Mutating a minibinder against a Burkholderiales SCP domain

The target is an SCP domain-containing protein from Burkholderiales, and the sequence may be just one domain of it. The site is an exposed strand, flanked by aromatic side chains on one side and a largely polar patch on the other.

Target sequence: MLTRINALRASGASCGTSGNFPAVAPVVWNDKLTAASDGHALDMATKNYFSHDSQDGRSFSTRITNAGYTWAAAGENIAAGQQTVESVMNSWRNSAGHCANLMSANFVDVGVACRPAASASNTYSKYWVMDLGKSAR

Starting binder, 79 residues: MVAVLIRRPEDVEEGLRILEDFVKSGQAKDGNMVILIREDVPKSVYKELLKKYPDNVLQFKKENFAEVLRNIPPSFFKQ

This is the structural model for those sequences.
């Protein structure tokens, strides 16, 4: 995953209605952002819903704060149903808002998680969360 | 979705710069952004942000930050 994210950031991208982005610095894995991403992917997969908001009312920024990441800026991309890293990256790259998040120079850290559905009755078979951050000093 | 946090008066310049970048890139399009600003940040900054982004600014106190985060209205995130 990280290699594909940083390949896109190194090349620049056209993000549709969000405009064109030049090459930007690579992001690095962050364990706290990954923990927040995993908790949300698990929650969506367990409870069969697809939303940036947890069903208990937590925003994505709350989940990141609760994971111990102190941020000046935060962002989140979510996806459901894609089976591979390549498929989800293509979907995010081809979505203006998700692409702009991937290409933002204001993010330094990234966490990603994917969870399989807890039940065959779920709407989607897999749930993906990417959390992006810039730490506060 | 994106969020910007201005926790202290000294964070204002950086927070506004990040916000400007999100707006220019379209990351802050209708309902895809929240701006969290602490009560002790200058009122002029808060008033300007509220004028520009009337549905995207949420003020908090140091002591209620966690509660404010838990209760961000869904209208701040139109996805």
């Amino acid at each position: 995953m990280l290699t594909r994210i940083n390949a896109l950031r190194a090349s620049g991208a056209s993000c549709g209605t969000s405009g064109n982005f030049p090459a930007v610095a690579p992001v690095v894995w962050n364990d706290k952002l990954t923990a927040a991403s995993d908790g949300h992917a698990l929650d969506m997969a367990t409870k069969n819903y697809f939303s940036h908001d947890s069903q208990d009312g937590r925003s994505f920024s709350t989940r990141i704060t609760n994971a111990g990441y102190t941020w000046a800026a935060a962002g989140e991309n979510i996806a459901a149903g894609q089976q591979t890293v390549e498929s989800v990256m293509n979907s995010w790259r081809n979505s203006a808002g998700h692409c702009a998040n991937l290409m933002s120079a204001n993010f330094v850290d990234v966490g990603v998680a994917c969870r399989p559905a807890a039940s065959a009755s779920n709407t989607y078979s897999k749930y993906w969360v990417m959390d992006l951050g810039k730490s506060a000093r | 979705m994106v969020a910007v946090l201005i926790r202290r008066p000294e964070d204002v310049e950086e927070g506004l710069r990040i916000l400007e970048d999100f707006v220019k890139s379209g990351q802050a399009k209708d309902g895809n952004m929240v701006i969290l600003i602490r009560e002790d940040v200058p009122k002029s900054v808060y008033k300007e942000l509220l004028k520009k982004y009337p549905d995207n600014v949420l003020q908090f106190k140091k002591e209620n930050f966690a509660e404010v985060l838990r209760n961000i209205p869904p209208s701040f995130f139109k996805q």

Every structure and outcome here is a computational prediction, and none comes from an assay. Residues in three-letter form belong to the target unless marked as the binder's, and all mutations are in the binder.

The binder's first strand pairs with the target's backbone at Ala72, Ala74 and Glu76. Its first helix and the following loop face Phe21, Asn106, Phe107 and Lys134, while its third helix and tail lie near Phe60, Thr62 and Thr65. Each round is compared with the baseline, the best design so far.

Round 1 changes alanine 3 to glycine and isoleucine 18 to threonine. The alanine, in the first strand, packs on Phe60 and Trp71, and the isoleucine, in the first helix, on Ala73 and Asn106. The predicted effect is neutral, so the baseline stays. Glycine keeps the backbone hydrogen bond to Ala74 and threonine still meets Asn106, suggesting that the lost packing is dispensable here.

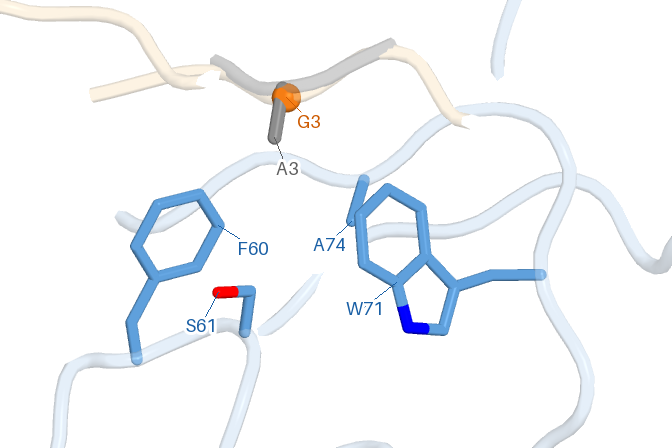
Alanine 3 to glycine near Phe60, Trp71 and Ala74, with the old side chain gray, the new one orange and target residues blue. Dashes in these pictures mark polar contacts in a single prediction; the description keeps to bonds found in a majority of the models.

Round 2 takes valine 4 to isoleucine and arginine 70 to leucine. The strand valine grazes Trp71 and Ala72, and the arginine, in the third helix, brushes Gly57 and Thr62. The pair is expected to help and becomes the baseline. Isoleucine now also approaches Ala73, and leucine Arg58, both lightly. Removing a positive charge near Arg58 may be useful, but neither mutation can be credited alone.

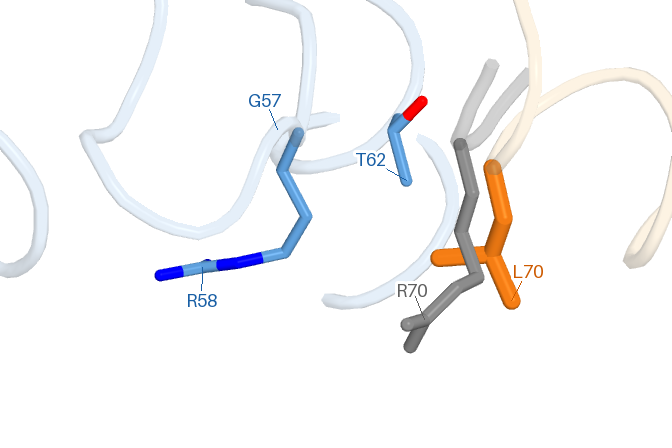
Arginine 70 to leucine beside Gly57, Arg58 and Thr62.

Round 3 makes leucine 5 to valine and phenylalanine 22 to methionine. The leucine lies on Trp71 and Ala72, while the phenylalanine, in the first helix, covers Ala73, Asn106 and Phe107. This design is superior by the score, and both mutations carry forward. Valine keeps leucine's contacts, and methionine retains only Phe107. The binder's Arg7 gains a hydrogen bond to the Trp71 backbone, its Phe65 packs on Trp71, and its Gln27 trades a bond to Ala100 for one to Ser104. Smaller side chains may let the binder settle more comfortably.

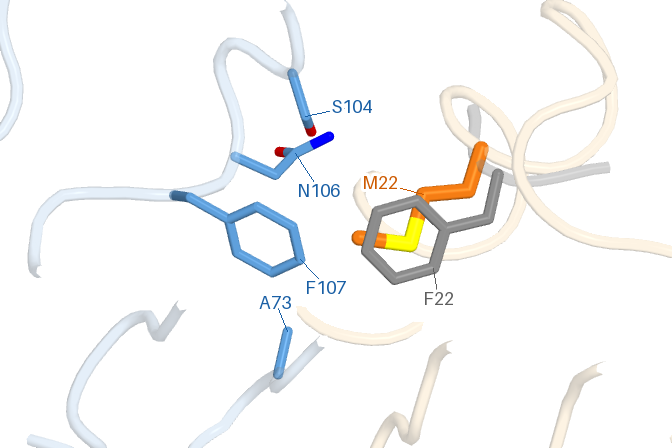
Phenylalanine 22 to methionine among Ala73, Ser104, Asn106 and Phe107.

In round 4, serine 25 goes to asparagine and glycine 26 to histidine. The serine ends the first helix against Phe21, and the glycine just reaches Ser18. The predicted effect is strongly negative. Asparagine stays on Phe21 and histidine packs on Ser18, but the binder's Leu69 leaves Trp71 and its Phe77 leaves Phe60. Glycine often permits a tight turn after a helix, so losing it could be responsible.

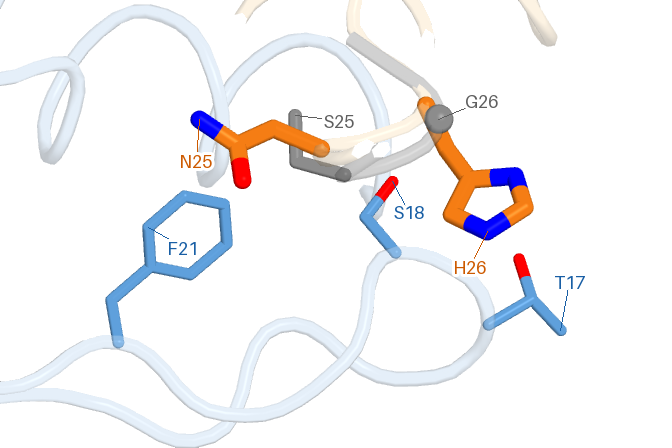
Serine 25 to asparagine and glycine 26 to histidine near Thr17, Ser18 and Phe21.

Round 5 tests isoleucine 18 to leucine, where the old side chain rests on Asn106. It is expected to hurt. Leucine adds packing on Ala72 and Lys134, and the binder's Met22 reaches Asn106, so the contacts do not explain the decline.

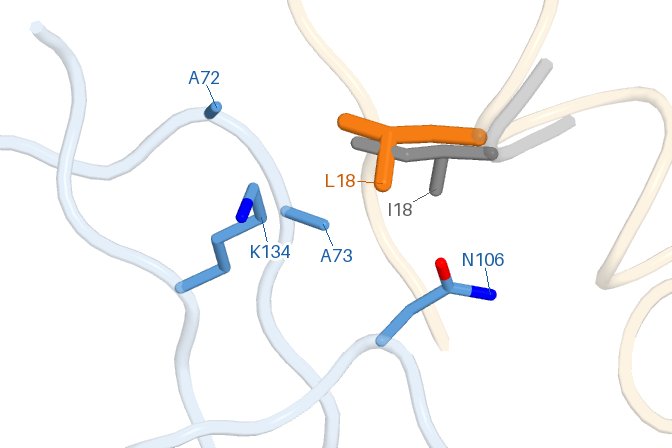
Isoleucine 18 to leucine with Ala72, Ala73, Asn106 and Lys134.

Round 6 combines isoleucine 4 to tyrosine with glutamine 27 to aspartate. The isoleucine skims Trp71 through Ala73, while the loop glutamine packs on Ala100 and hydrogen-bonds to Asn101 and Ser104. The combination is predicted to be very damaging, and the binder cannot be placed reliably. Tyrosine might crowd the strand, or aspartate might be too short, but there are no dependable contacts to judge from.

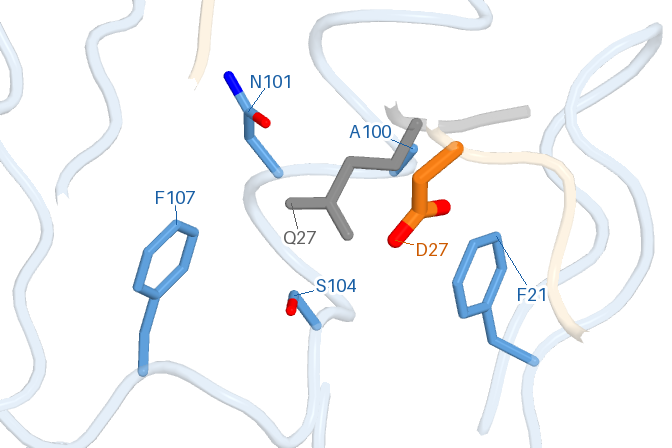
Glutamine 27 to aspartate with Phe21, Ala100, Asn101, Ser104 and Phe107.

Round 7 changes glutamine 27 to methionine alone, replacing the amide that bonds to Asn101 and Ser104. The result is inferior by the score. Methionine packs on Ala100, Asn101, Ser104 and Phe107 without those bonds, and the binder's Glu14 loses its salt bridge to Lys134. This polar patch probably suits an amide better than a greasy side chain.

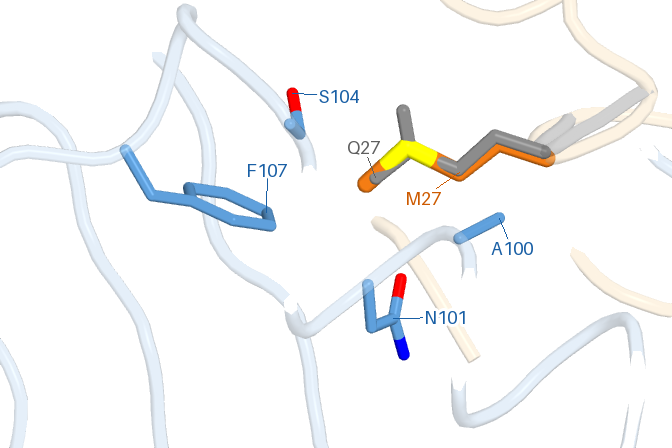
Glutamine 27 to methionine against Ala100, Asn101, Ser104 and Phe107.

Round 8 brings isoleucine 4 to leucine and isoleucine 72 to phenylalanine. The first sits lightly by Trp71 through Ala73, and the second, in a loop, by Ser59 and Ser61. Together they are expected to hurt badly. Leucine packs on Ala73 and phenylalanine on Ser59, but the binder's Phe77 comes off Phe60. The ring may displace the tail, or the strand may miss isoleucine's beta-branching, which favors an extended backbone.

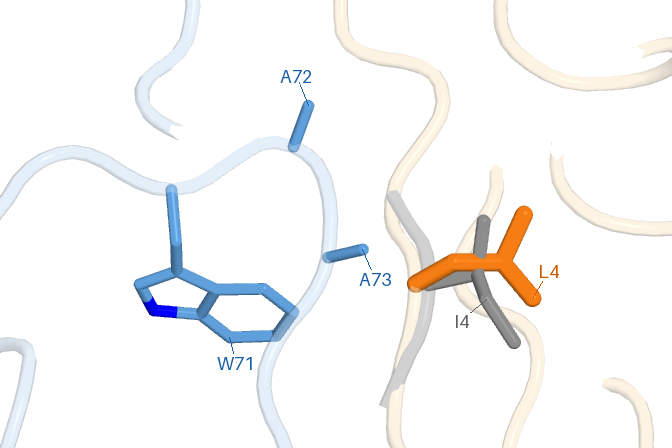
Isoleucine 4 to leucine alongside Trp71, Ala72 and Ala73.

Round 9 pairs glutamine 27 to lysine with leucine 69 to alanine. The glutamine bonds to Asn101 and Ser104, and the leucine, in the third helix, packs on Ser61, Thr65 and Trp71. The design is far inferior by the score. Lysine bonds to Asn101 and the Gly97 backbone, while alanine makes only backbone bonds, to Ser59 and Thr62. The binder's Phe65 also leaves Trp71, so exposing that large ring is a plausible cost.

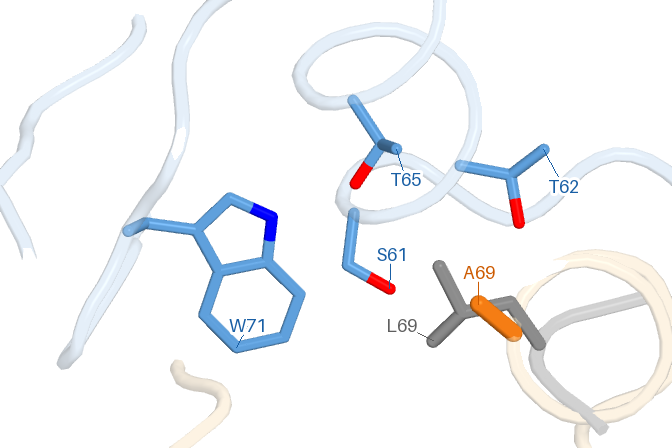
Leucine 69 to alanine near Ser61, Thr62, Thr65 and Trp71.

Round 10 mutates arginine 7 to asparagine and serine 25 to leucine. The arginine, just past the first strand, bonds to the Trp71 backbone, and the serine touches Phe21. A large negative effect is predicted. Leucine holds on to Phe21, but asparagine finds no lasting partner, and the binder's Phe65 slips off Trp71. Lost reach at position 7 could explain this, though either mutation may contribute.

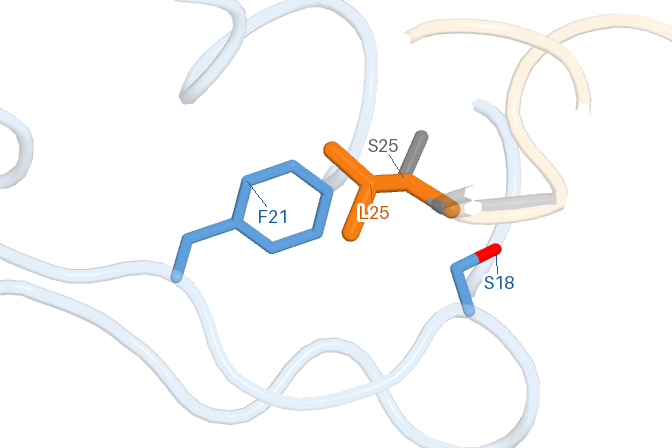
Serine 25 to leucine next to Ser18 and Phe21.

Round 11 tries arginine 8 to phenylalanine and phenylalanine 65 to isoleucine. The loop arginine sits near the like-charged Arg137, and the third-helix phenylalanine packs on Trp71. These are predicted to be highly damaging. Neither replacement engages the target steadily, and the binder's Ala3 and Leu69 lose Phe60 and Ser61, respectively. Any relief of repulsion is perhaps outweighed by lost aromatic packing.

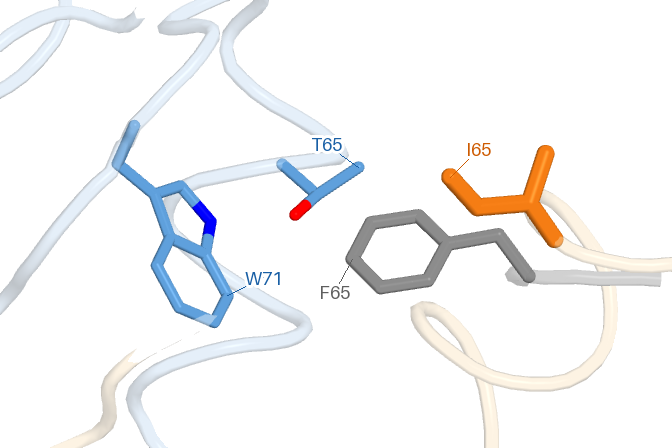
Phenylalanine 65 to isoleucine by Thr65 and Trp71.

Round 12 is arginine 17 to lysine, in the first helix, where arginine bonds to Asn106 close to the positive Lys134. The swap is predicted to be tolerated, and the baseline stays. Lysine makes no persistent contact, so the lost bond and the eased repulsion may cancel.

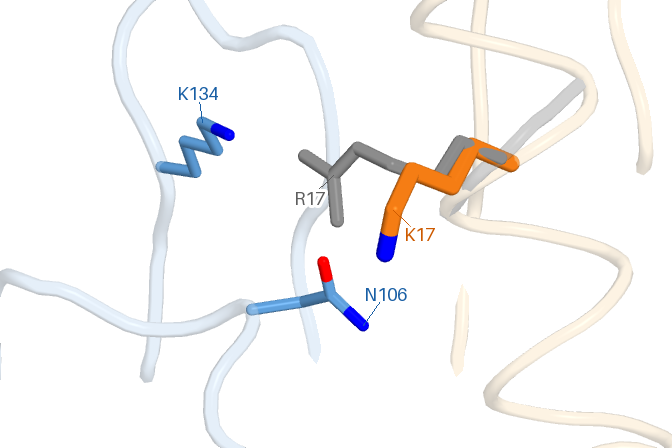
Arginine 17 to lysine near Asn106 and Lys134.

Round 13 changes valine 2 to phenylalanine and methionine 22 to serine. The strand valine loosely borders Phe60, Ala74, Gly75, Asn101 and Phe107, and the methionine packs on Phe107. The predicted effect is sharply negative. The new ring packs on Ala73 and Phe107, serine loses touch, and the binder's Phe65 and Leu69 both leave Trp71. Bulk moved from helix to strand may tilt the binder.

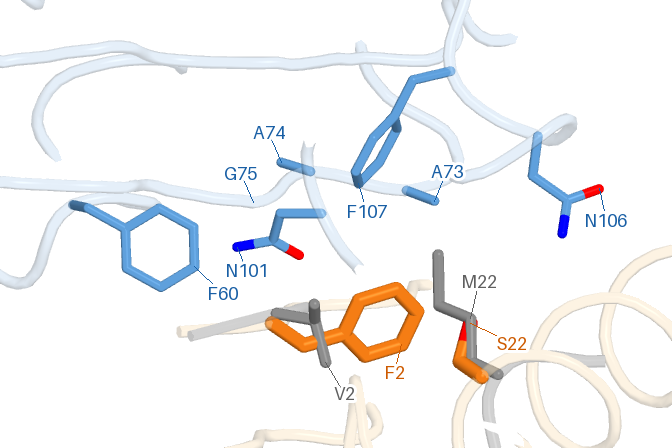
Valine 2 to phenylalanine and methionine 22 to serine around Phe60, Ala73, Asn106 and Phe107.

Round 14 makes valine 5 to threonine, at the strand position packing on Trp71 and Ala72. This is expected to hurt severely. Threonine keeps Trp71 and the backbone bond to Ala72, but loses the Ala72 packing, and the binder's Phe65 and Leu69 pull away from Trp71. Since the two side chains are similarly shaped, the likely problem is a hydroxyl inside a hydrophobic cluster.

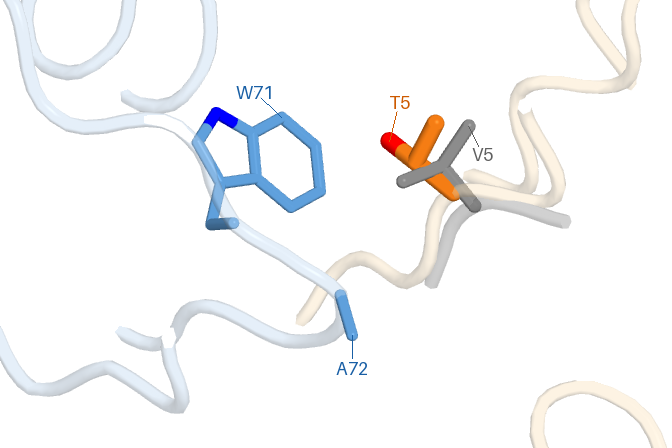
Valine 5 to threonine against Trp71 and Ala72.

Round 15 joins alanine 3 to glycine with leucine 69 to valine. The alanine touches Phe60 and Trp71, and the leucine spans Ser61, Thr65 and Trp71. By the score, the pair is much inferior. Glycine keeps only its backbone bond, valine loses steady contact, and the binder's Phe65 and Phe77 lose their aromatic partners. Glycine is tolerated in round 1, albeit in a different background, so suspicion falls on the shorter, less helix-friendly valine.

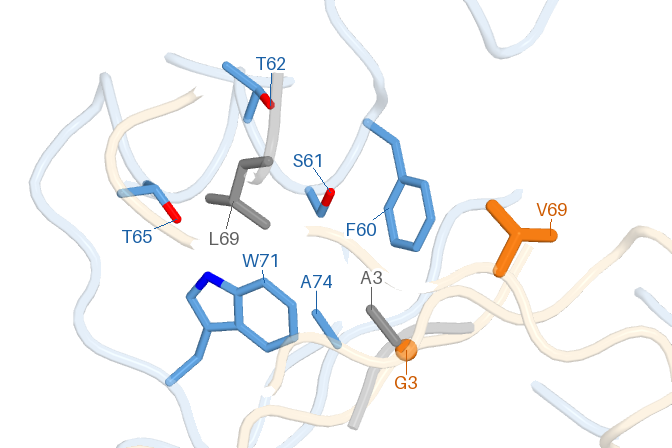
Alanine 3 to glycine and leucine 69 to valine with Phe60, Ser61, Thr62, Thr65, Trp71 and Ala74.

Round 16 takes arginine 7 to isoleucine, replacing the side chain that bonds to the Trp71 backbone. It is predicted to be severely damaging, and no trustworthy bound arrangement emerges. Together with round 10, this suggests a need for a long hydrogen-bond donor here.

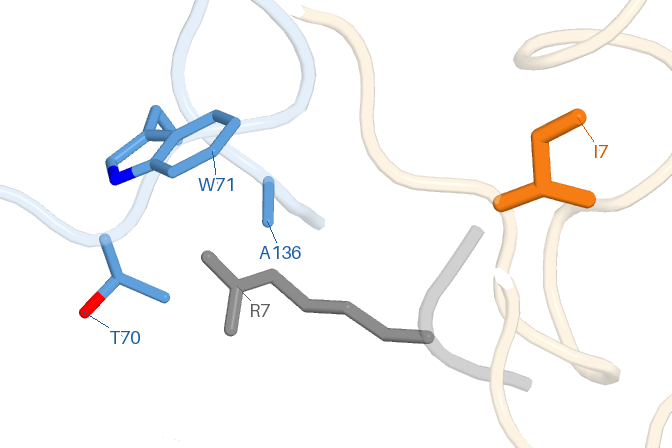
Arginine 7 to isoleucine, overlaid on the earlier design's pose, near Thr70, Trp71 and Ala136.

Round 17 changes serine 25 to glutamate, at the helix end that touches Phe21. The mutation is predicted to be advantageous and enters the baseline. Glutamate keeps Phe21, packs on and hydrogen-bonds to Ser104, and gains a backbone bond to Ser18. The binder's Gln27 gives up its hydrogen bonds but packs on Asn101, and its Glu14 loses the salt bridge. Glutamate's length and polar tip probably let it reach Ser104, which neither asparagine nor leucine does.

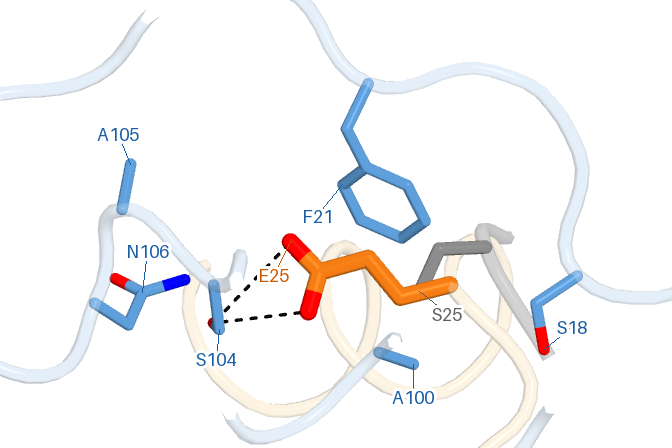
Serine 25 to glutamate with Ser18, Phe21, Ser104 and Asn106.

Round 18 combines phenylalanine 65 to tryptophan with isoleucine 72 to phenylalanine. The old residues respectively pack on Trp71 and graze Ser59 and Ser61. The predicted effect is heavily negative. Neither new ring keeps a steady contact, and the binder's Arg17 loses its bond to Asn106. The extra bulk may not fit, though the two mutations cannot be separated.

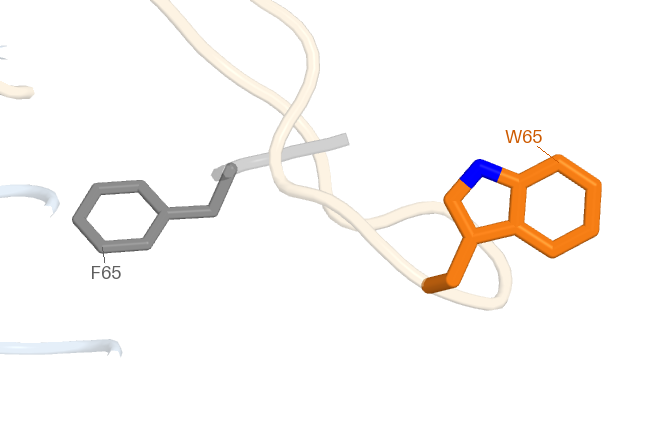
Phenylalanine 65 to tryptophan, with the old binder overlaid on the new pose and no target residue near enough to draw.

The best design overall comes from round 17. It carries valine 4 to isoleucine, leucine 5 to valine, phenylalanine 22 to methionine, serine 25 to glutamate and arginine 70 to leucine. It is far superior to the start by the score, and its interface is confidently predicted.

Final binder: MVAIVIRRPEDVEEGLRILEDMVKEGQAKDGNMVILIREDVPKSVYKELLKKYPDNVLQFKKENFAEVLLNIPPSFFKQ

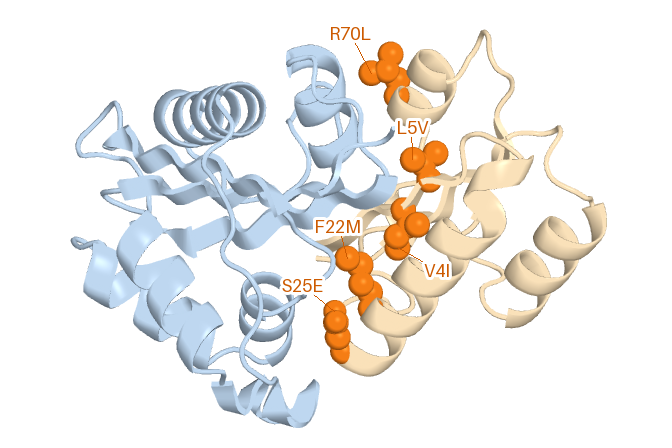
The final complex, with the target pale blue, the binder pale orange and side chains that differ from the start as orange spheres.

The predictions favor a binder strand paired with Ala72, Ala74 and Glu76, and hydrophobic cover around Trp71 and Phe60. The binder's Val5, Phe65 and Leu69 gather on Trp71, its Arg7 bonds to that residue's backbone, and its Met1 and Phe77 lie on Phe60. Across the strand, they favor the binder's Met22 on Phe107, its Glu25 reaching from Phe21 to Ser104, and its Gln27 beside Ala100 and Asn101.

The clearest things to avoid, each tested alone, are threonine at binder position 5 and isoleucine at 7, followed by leucine at 18 and methionine at 27. Paired mutations also caution against shrinking 22 or 69, replacing the residues at 26 or 65, and adding rings at 2, 4 or 72. Extra contacts often accompany a poorer prediction, so a mutation is best judged by whether the packing around Trp71 and Phe60 survives it.